Engineer: The target is small ribosomal subunit protein uS12m from Ditrysia: MASLAQMHRTGPHIKKRKSRNPLNGNPFAKGVVLKTVIKKPKKPNSANRKCVLVRLSNGKEMVAYIPGIGHNLQEHNVVLVRVGRLKDCPGVKLKCVRGKHDLSHVIKQKA

The starting nanobody, numbered sequentially along its chain, is: DVQLQASGGGSVQAGGSLRLSCVASQNISRRDAWGWYRQVPGSQRERVALIFSTISTYAGSVEGRFTISRDNAKNSIYLQMNNLKPEDSAVYYCRAYLRGSYWGQGTQVTVSS

Predicted structure:
Amino acid sequence: MASLAQMHRTGPHIKKRKSRNPLNGNPFAKGVVLKTVIKKPKKPNSANRKCVLVRLSNGKEMVAYIPGIGHNLQEHNVVLVRVGRLKDCPGVKLKCVRGKHDLSHVIKQKA
Amino acid sequence: DVQLQASGGGSVQAGGSLRLSCVASQNISRRDAWGWYRQVPGSQRERVALIFSTISTYAGSVEGRFTISRDNAKNSIYLQMNNLKPEDSAVYYCRAYLRGSYWGQGTQVTVSS
């Protein structure tokens, strides 16, 4: 019958660090697409990156990059996302996983 | 592996109501998404409803008539279908969006005019 108070104090406070992992240590998470977005990378003359704004189960909204060419994602589609930062695009810390849920495999391209 | 068992289909007159149920073999979670789809022979499955965390969405053809709901204590997802129309006749499937996607076996809904 230990109380929460007894967990407490060799000092008044346990230092709390924010996780740098945008998925809090999980390798994957589900998200519902709120809208499609286009991100312009820092590199001059570099192509725009197709992304989606997703809402995760904890209510957070994050931008995820859609790797590869072509997609038909729309609002309310379900995607699987993983940690994957685009270094060219600040604020893009997730990538969608092709072939899962509502994001199909890439349209055929030459190997 | 997750198994989903869909039930509650049947025959009903236009304007009637049915409630579909889908029982999962493991605990269901707000961190996962769940949906109902339907399929007429010769066509692709279409999603009619989705529930994920606090979001529920519907196909335009069923909005205002169908309601998806979740009961975590019973590991169940439901689809309340009101004001049914003959074009709602189809096999209805539940889907779980977990690590992968899992499907129930389907339940036939037939709406006669």
């Amino acid at each position: 019958m230990a109380s929460l108070a007894q967990m407490h104090r060799t000092g008044p406070h346990i230092k709390k660090r924010k996780s740098r992992n945008p998925l809090n240590g999980n390798p994957f998470a589900k998200g519902v697409v709120l809208k499609t977005v286009i991100k312009k990378p820092k590199k001059p003359n570099s192509a725009n990156r197709k992304c989606v704004l997703v809402r995760l189960s904890n209510g957070k909204e994050m931008v995820a990059y859609i790797p590869g060419i072509g997609h038909n994602l729309q609002e309310h589609n379900v995607v699987l996302v993983r940690v994957g930062r685009l270094k060219d695009c600040p604020g893009v810390k997730l990538k969608c996983v092709r072939g899962k849920h509502d994001l199909s495999h890439v349209i055929k391209q030459k190997a | 592996d997750v198994q989903l068992q869909a039930s509650g289909g049947g025959s009903v007159q236009a304007g009637g109501s049915l409630r579909l149920s889908c029982v999962a073999s493991q605990n269901i979670s707000r961190r996962d998404a769940w949906g109902w789809y339907r399929q007429v022979p010769g066509s692709q499955r279409e999603r009619v409803a989705l529930i994920f965390s606090t979001i529920s969405t519907y196909a335009g053809s069923v909005e205002g008539r169908f309601t998806i709901s979740r009961d975590n204590a019973k590991n169940s997802i439901y689809l309340q279908m009101n004001n049914l129309k003959p074009e709602d006749s189809a096999v209805y499937y539940c889907r779980a969006y977990l690590r992968g996607s899992y499907w129930g076996q389907g339940t036939q809904v037939t709406v006669s005019s």

Analyst: Every structure and outcome here is a prediction, and none rests on a binding measurement.

Engineer: The first mutation is Y97R, in CDR3, where the tyrosine lies against the target's Val78 and His101. What happens?

Analyst: It is predicted to weaken binding sharply, leaving no reliable pose. A flexible, charged arginine is probably a poor substitute for a flat ring over that valine.

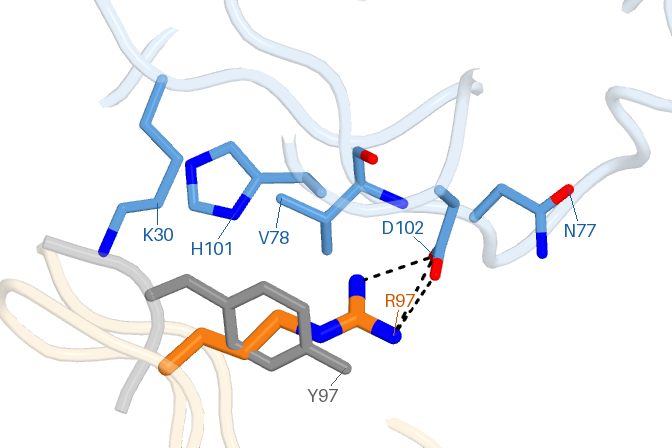
Y97R near the target's Val78, His101 and Asp102, with old side chains gray, new ones orange and target residues blue. Here and below, any dashes link polar atoms that lie close in one sampled model; the discussion ignores those that don't recur across predictions.

Engineer: What about L50Y with R95H? Leu50 in CDR2 touches the target's Val78, while Arg95 in CDR3 forms a salt bridge with its Asp102 and hydrogen-bonds to its His101 backbone.

Analyst: This is a far poorer predicted binder, and its placement is uncertain. Tyrosine may crowd the leucine's space, and histidine lacks arginine's reach and dependable charge. Either could be responsible.

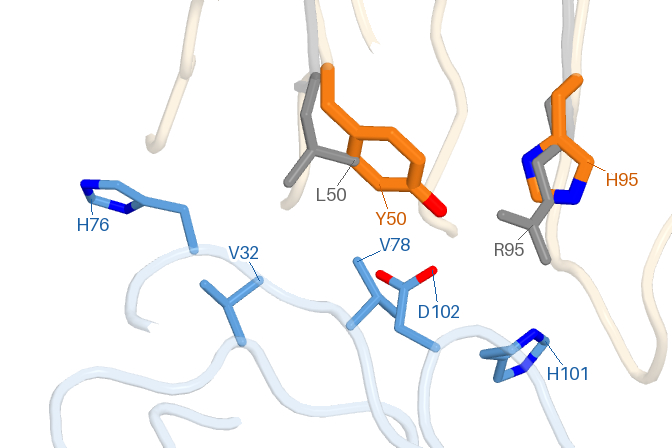
L50Y and R95H overlaid on the earlier pose, near the target's Val78, His101 and Asp102.

Engineer: And T57Y, in CDR2? The threonine rests on the target's His76.

Analyst: That is predicted to strengthen binding, and it becomes the running best. Tyr57 keeps the His76 contact, reaches the target's Val32 and hydrogen-bonds to its Arg55. A large ring with a polar tip seems to suit this mixed surface.

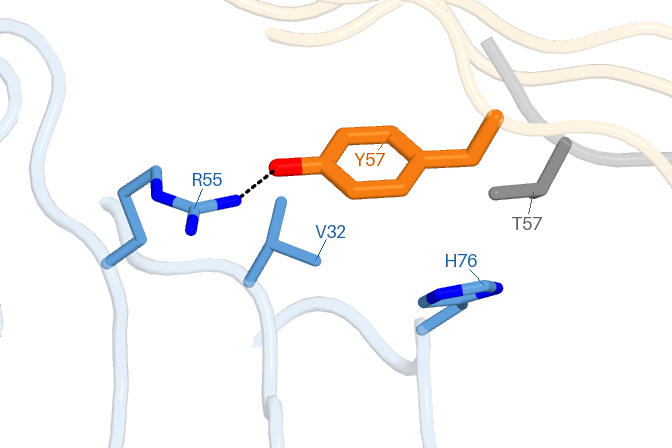
T57Y beside the target's Val32, Arg55 and His76.

Engineer: Next come I55R and L98V. Ile55 in CDR2 leans on the target's Arg55, and the backbone of Leu98 in CDR3 hydrogen-bonds to the target's His101.

Analyst: The pair makes a better predicted binder, so both join the running best. Val98's backbone now bonds to the target's Lys30. The binder's Tyr97 gains packing and a hydrogen bond with the target's Asp102, while Arg95 loses its bond to His101. The new arginine lies against the target's Arg55 despite their like charges. Resettling of CDR3 may explain the gain, but neither mutation is isolated.

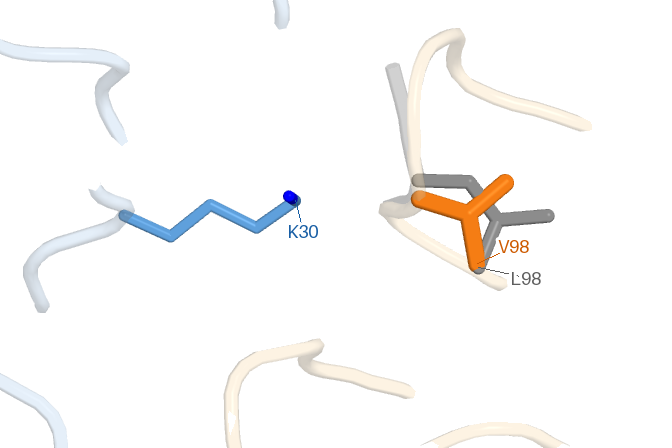
L98V beside the target's Lys30.

Engineer: How do F52G, Y97F and S101A fare together? Phe52 in CDR2 covers the target's Lys30, Gly31, Val32, Leu56 and Ser57. Tyr97 contacts its Lys30, Val78, His101 and Asp102, and Ser101 in CDR3 grazes its His101.

Analyst: They are predicted to weaken binding greatly, and no convincing complex emerges. Glycine removes a broad packing surface, and phenylalanine lacks the hydroxyl to bond with Asp102. Both are plausible causes, though their shares are unknown.

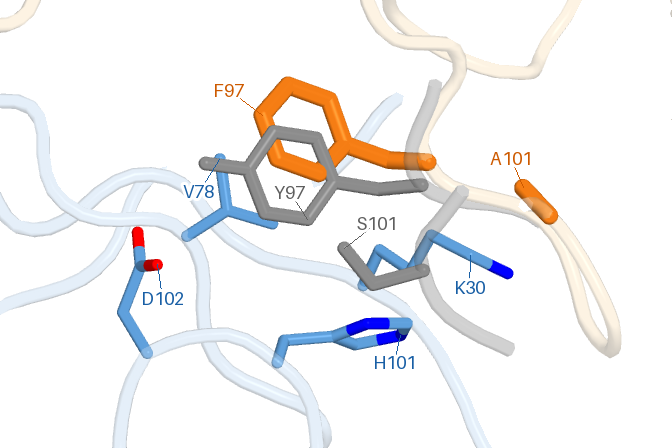
Y97F and S101A overlaid on the earlier pose, near the target's Lys30, Val78, His101 and Asp102.

Engineer: What does A33P do? This CDR1 alanine touches the target's Val78.

Analyst: Predicted binding is about the same, so the running best stands. Proline keeps Val78 and also reaches the target's Lys30, whose hydrogen bond passes from the backbone of the binder's Val98 to that of Tyr97. Either compact nonpolar residue appears to fit.

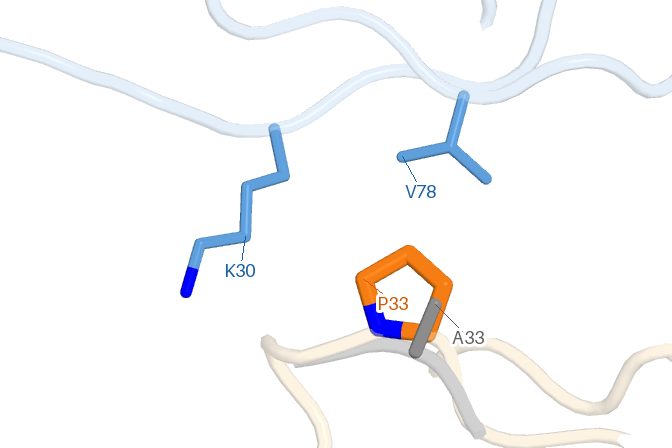
A33P beside the target's Lys30 and Val78.

Engineer: Suppose A33P comes with R31N and S53G. Ala33 touches Val78 as before, and Arg31 in CDR1 only brushes the target's Asn26, Lys30 and Ser57. Ser53 in CDR2 rests on that Ser57 and hydrogen-bonds to its backbone.

Analyst: The mutant is predicted to bind about as well, and is not kept. Asn31 hydrogen-bonds to Ser57, perhaps making up for Gly53, which hardly reaches it. Pro33 and the Tyr97 backbone again engage Lys30, while the binder's Leu50 loses the target's Val78.

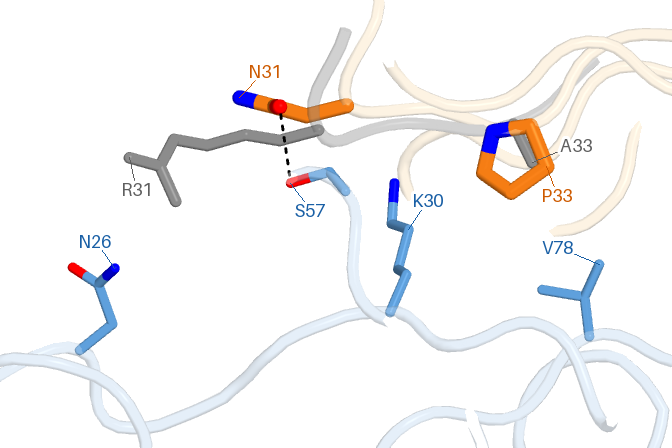
R31N and A33P near the target's Asn26, Lys30, Ser57 and Val78.

Engineer: Then there is Y58K, at a CDR2 tyrosine that skims the target's His76.

Analyst: Predicted binding hardly moves, and the running best stays. Lysine is just as marginal a contact, so this position probably contributes little.

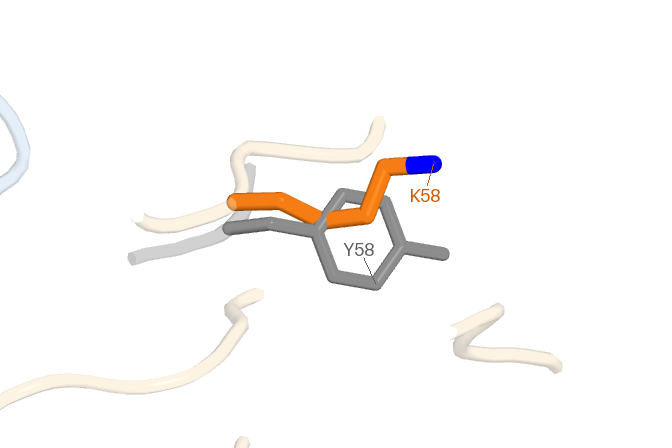
Y58K, with no target residue close enough to be drawn.

Engineer: What of F52W, S53G and G100L? Phe52 covers the target's patch around Val32, Ser53 bonds to its Ser57, and Gly100 in CDR3 sits at the edge of its His101.

Analyst: There is no real change in predicted binding, so these are left behind. Trp52 covers the same patch, Gly53 loses contact, and Leu100 only grazes the target's Lys100 and His101. The binder's Arg31, Tyr37 and Arg47 gain hydrogen bonds to Lys30, Asp102 and His76 respectively. However, its Asp32 salt bridge and Val98 bond to Lys30 disappear, as does Ala33's packing. The gains and losses may cancel.

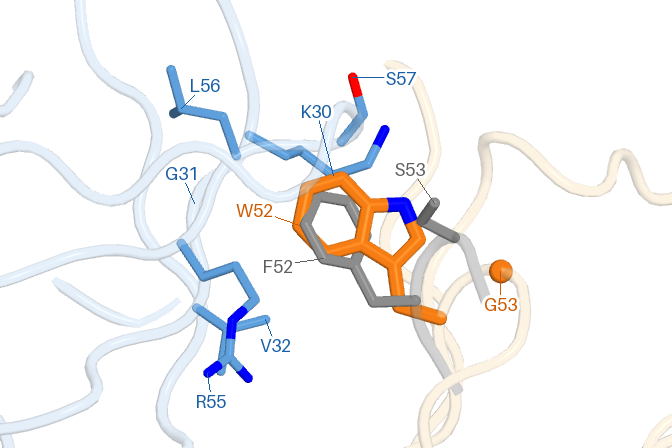
F52W and S53G near the target's Lys30, Gly31, Val32, Leu56 and Ser57.

Engineer: How about R31I alone, given the arginine's light contact with the target's Asn26, Lys30 and Ser57?

Analyst: It is a poorer predicted binder. Isoleucine makes no lasting contact, the binder's Tyr97 loses the target's Asp102, and Ala33 shifts from Val78 to Lys30. The binder's Tyr37 and Arg95 gain hydrogen bonds to Asp102 and His101, apparently without compensating. Since asparagine was tolerated in a combination, this edge position may prefer a polar residue.

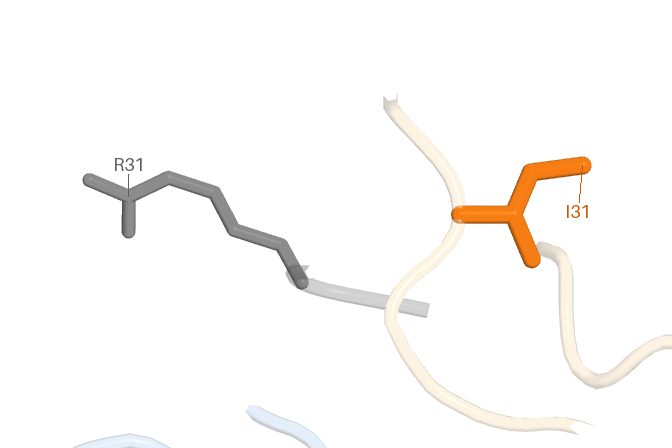
R31I, with the old binder overlaid on the new pose and no target residue close enough to be drawn.

Engineer: Now take D32N with A33P. Asp32 in CDR1 forms a salt bridge with the target's Lys30, and Ala33 touches its Val78.

Analyst: Binding is predicted to stay level, and the running best is unchanged. Asn32 hydrogen-bonds to Lys30, while Pro33 brings the same contacts and backbone swap as it did alone. A neutral polar partner seems enough for that lysine, at least beside proline.

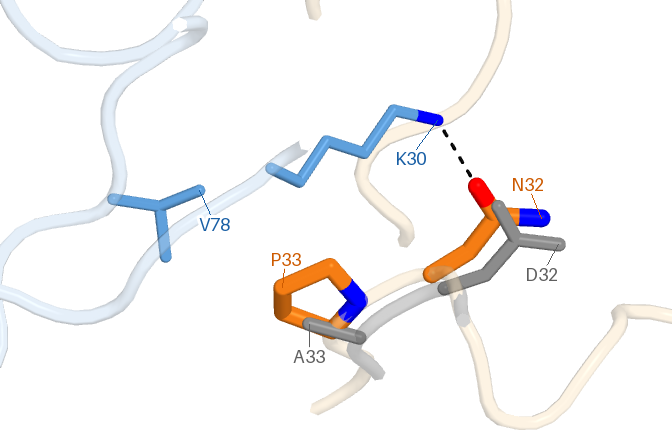
D32N and A33P beside the target's Lys30 and Val78.

Engineer: What follows from S29V, S53G and T54R? Ser29 in CDR1 and Thr54 in CDR2 have no stable target contact, and Ser53 bonds to the target's Ser57 backbone.

Analyst: Together they are predicted to strengthen binding, and all three enter the running best. Val29 stays clear of the target, while Gly53 and Arg54 merely brush Ser57. The contacts do not explain the gain, and no single mutation can be credited.

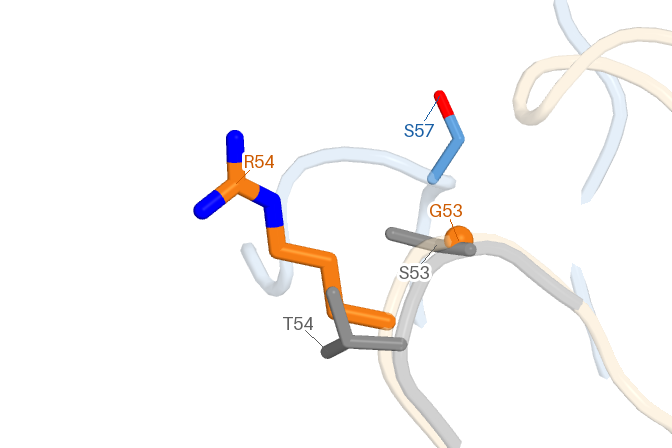
S53G and T54R beside the target's Ser57.

Engineer: And F52W with Y57H? Phe52 still covers the target's Val32 patch, and Tyr57 lies against its Val32, Arg55 and His76, hydrogen-bonding to the arginine.

Analyst: The result is a much poorer predicted binder with no dependable pose. Tryptophan was tolerated in an earlier combination, so suspicion falls on histidine, which may be too short to span tyrosine's site. The two changes could also interfere with each other.

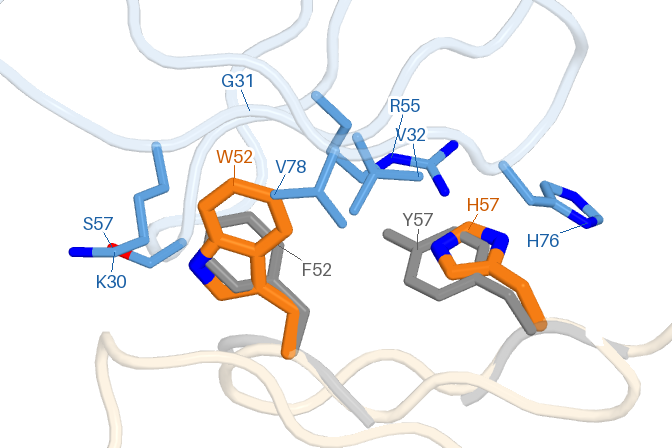
F52W and Y57H overlaid on the earlier pose, near the target's Lys30, Val32, Arg55, Ser57 and His76.

Engineer: Consider F52H and Y97K, replacing the rings over the target's Val32 patch and its Val78, His101 and Asp102.

Analyst: They are predicted to weaken binding severely, and the nanobody finds no settled position. Histidine offers less nonpolar surface, and lysine puts a positive charge near the target's Lys30. That echoes Y97R, although the effects cannot be separated here.

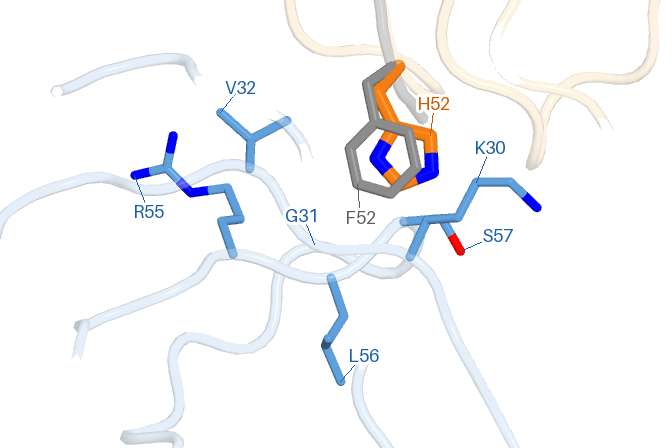
F52H overlaid on the earlier pose, near the target's Lys30, Gly31, Val32, Leu56 and Ser57.

Engineer: What about Y57G alone, at the tyrosine contacting the target's Val32, Arg55 and His76?

Analyst: It makes a far poorer predicted binder. Gly57 retains only a faint contact with His76. The lost packing and hydrogen bond probably account for this, perhaps along with a looser backbone.

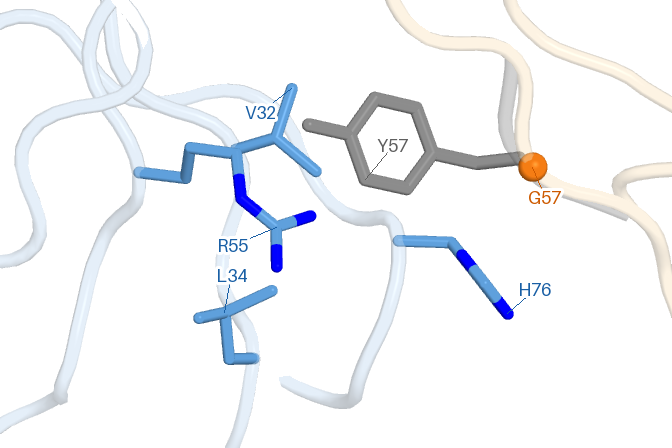
Y57G near the target's Val32, Leu34, Arg55 and His76.

Engineer: How do R54L and S101Q do? Arg54 brushes the target's Ser57, and Ser101 grazes its His101.

Analyst: This mutant is predicted to weaken binding. Gln101 gains packing on His101 and a hydrogen bond to its backbone, and Leu54 remains peripheral. The binder's framework Arg47 loses its packing on the target's His76. That loss may matter, but the contacts offer no clear explanation.

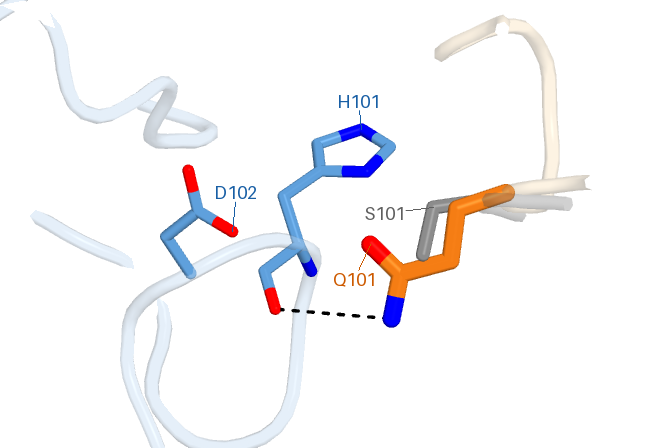
S101Q beside the target's His101 and Asp102.

Engineer: And L50G, Y57I and S101T? Leu50 now touches the target's Val32 and Val78, Tyr57 spans its Val32, Arg55 and His76, and Ser101 grazes its His101.

Analyst: Binding is predicted to weaken greatly, with no trustworthy pose. Glycine would leave a gap over the valines, and isoleucine cannot reproduce tyrosine's hydrogen bond. Both may contribute, but neither is isolated.

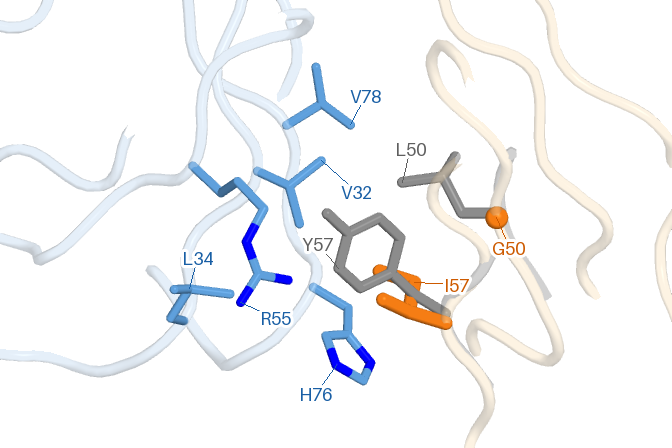
L50G and Y57I overlaid on the earlier pose, near the target's Val32, Arg55, His76 and Val78.

Engineer: Which design comes out best overall?

Analyst: The one carrying S29V, S53G, T54R, I55R, T57Y and L98V. It is a far better predicted binder than the start, with a confidently modelled interface: DVQLQASGGGSVQAGGSLRLSCVASQNIVRRDAWGWYRQVPGSQRERVALIFGRRSYYAGSVEGRFTISRDNAKNSIYLQMNNLKPEDSAVYYCRAYVRGSYWGQGTQVTVSS

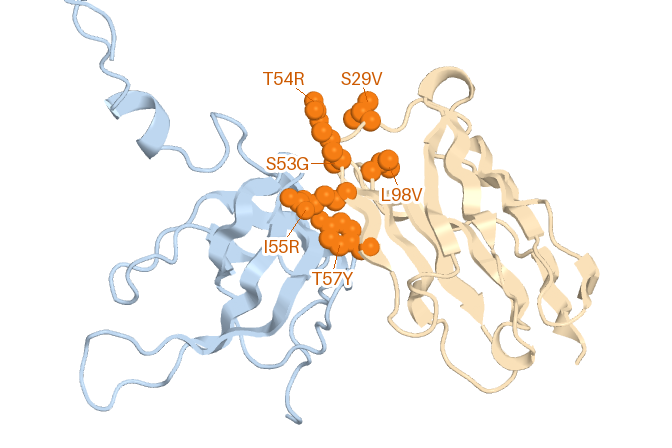
The whole final complex, with the target pale blue, the binder pale orange and side chains that differ from the start as orange spheres.

Engineer: So what does this target want from a binder?

Analyst: The predictions favor aromatic rings over its strands and neighboring loops. The clearest cases are the binder's Tyr57, across the target's Val32, Arg55 and His76, and Tyr97, across its Lys30, Val78, His101 and Asp102. Each combines packing with a hydrogen bond. Position 52 appears to need a large nonpolar ring, phenylalanine or possibly tryptophan.

Around those, the predictions favor keeping Leu50 over the target's valines, a compact residue at 33 and Arg95 opposite the target's Asp102. Polar residues suit binder positions 31 and 32, the latter facing the target's Lys30. The evidence for 50, 52 and 95 comes only from combined mutations.

They argue against stripping the side chain from binder position 57, putting a positive charge at 97 or placing isoleucine at 31. An added contact at the rim is no guarantee of stronger predicted binding.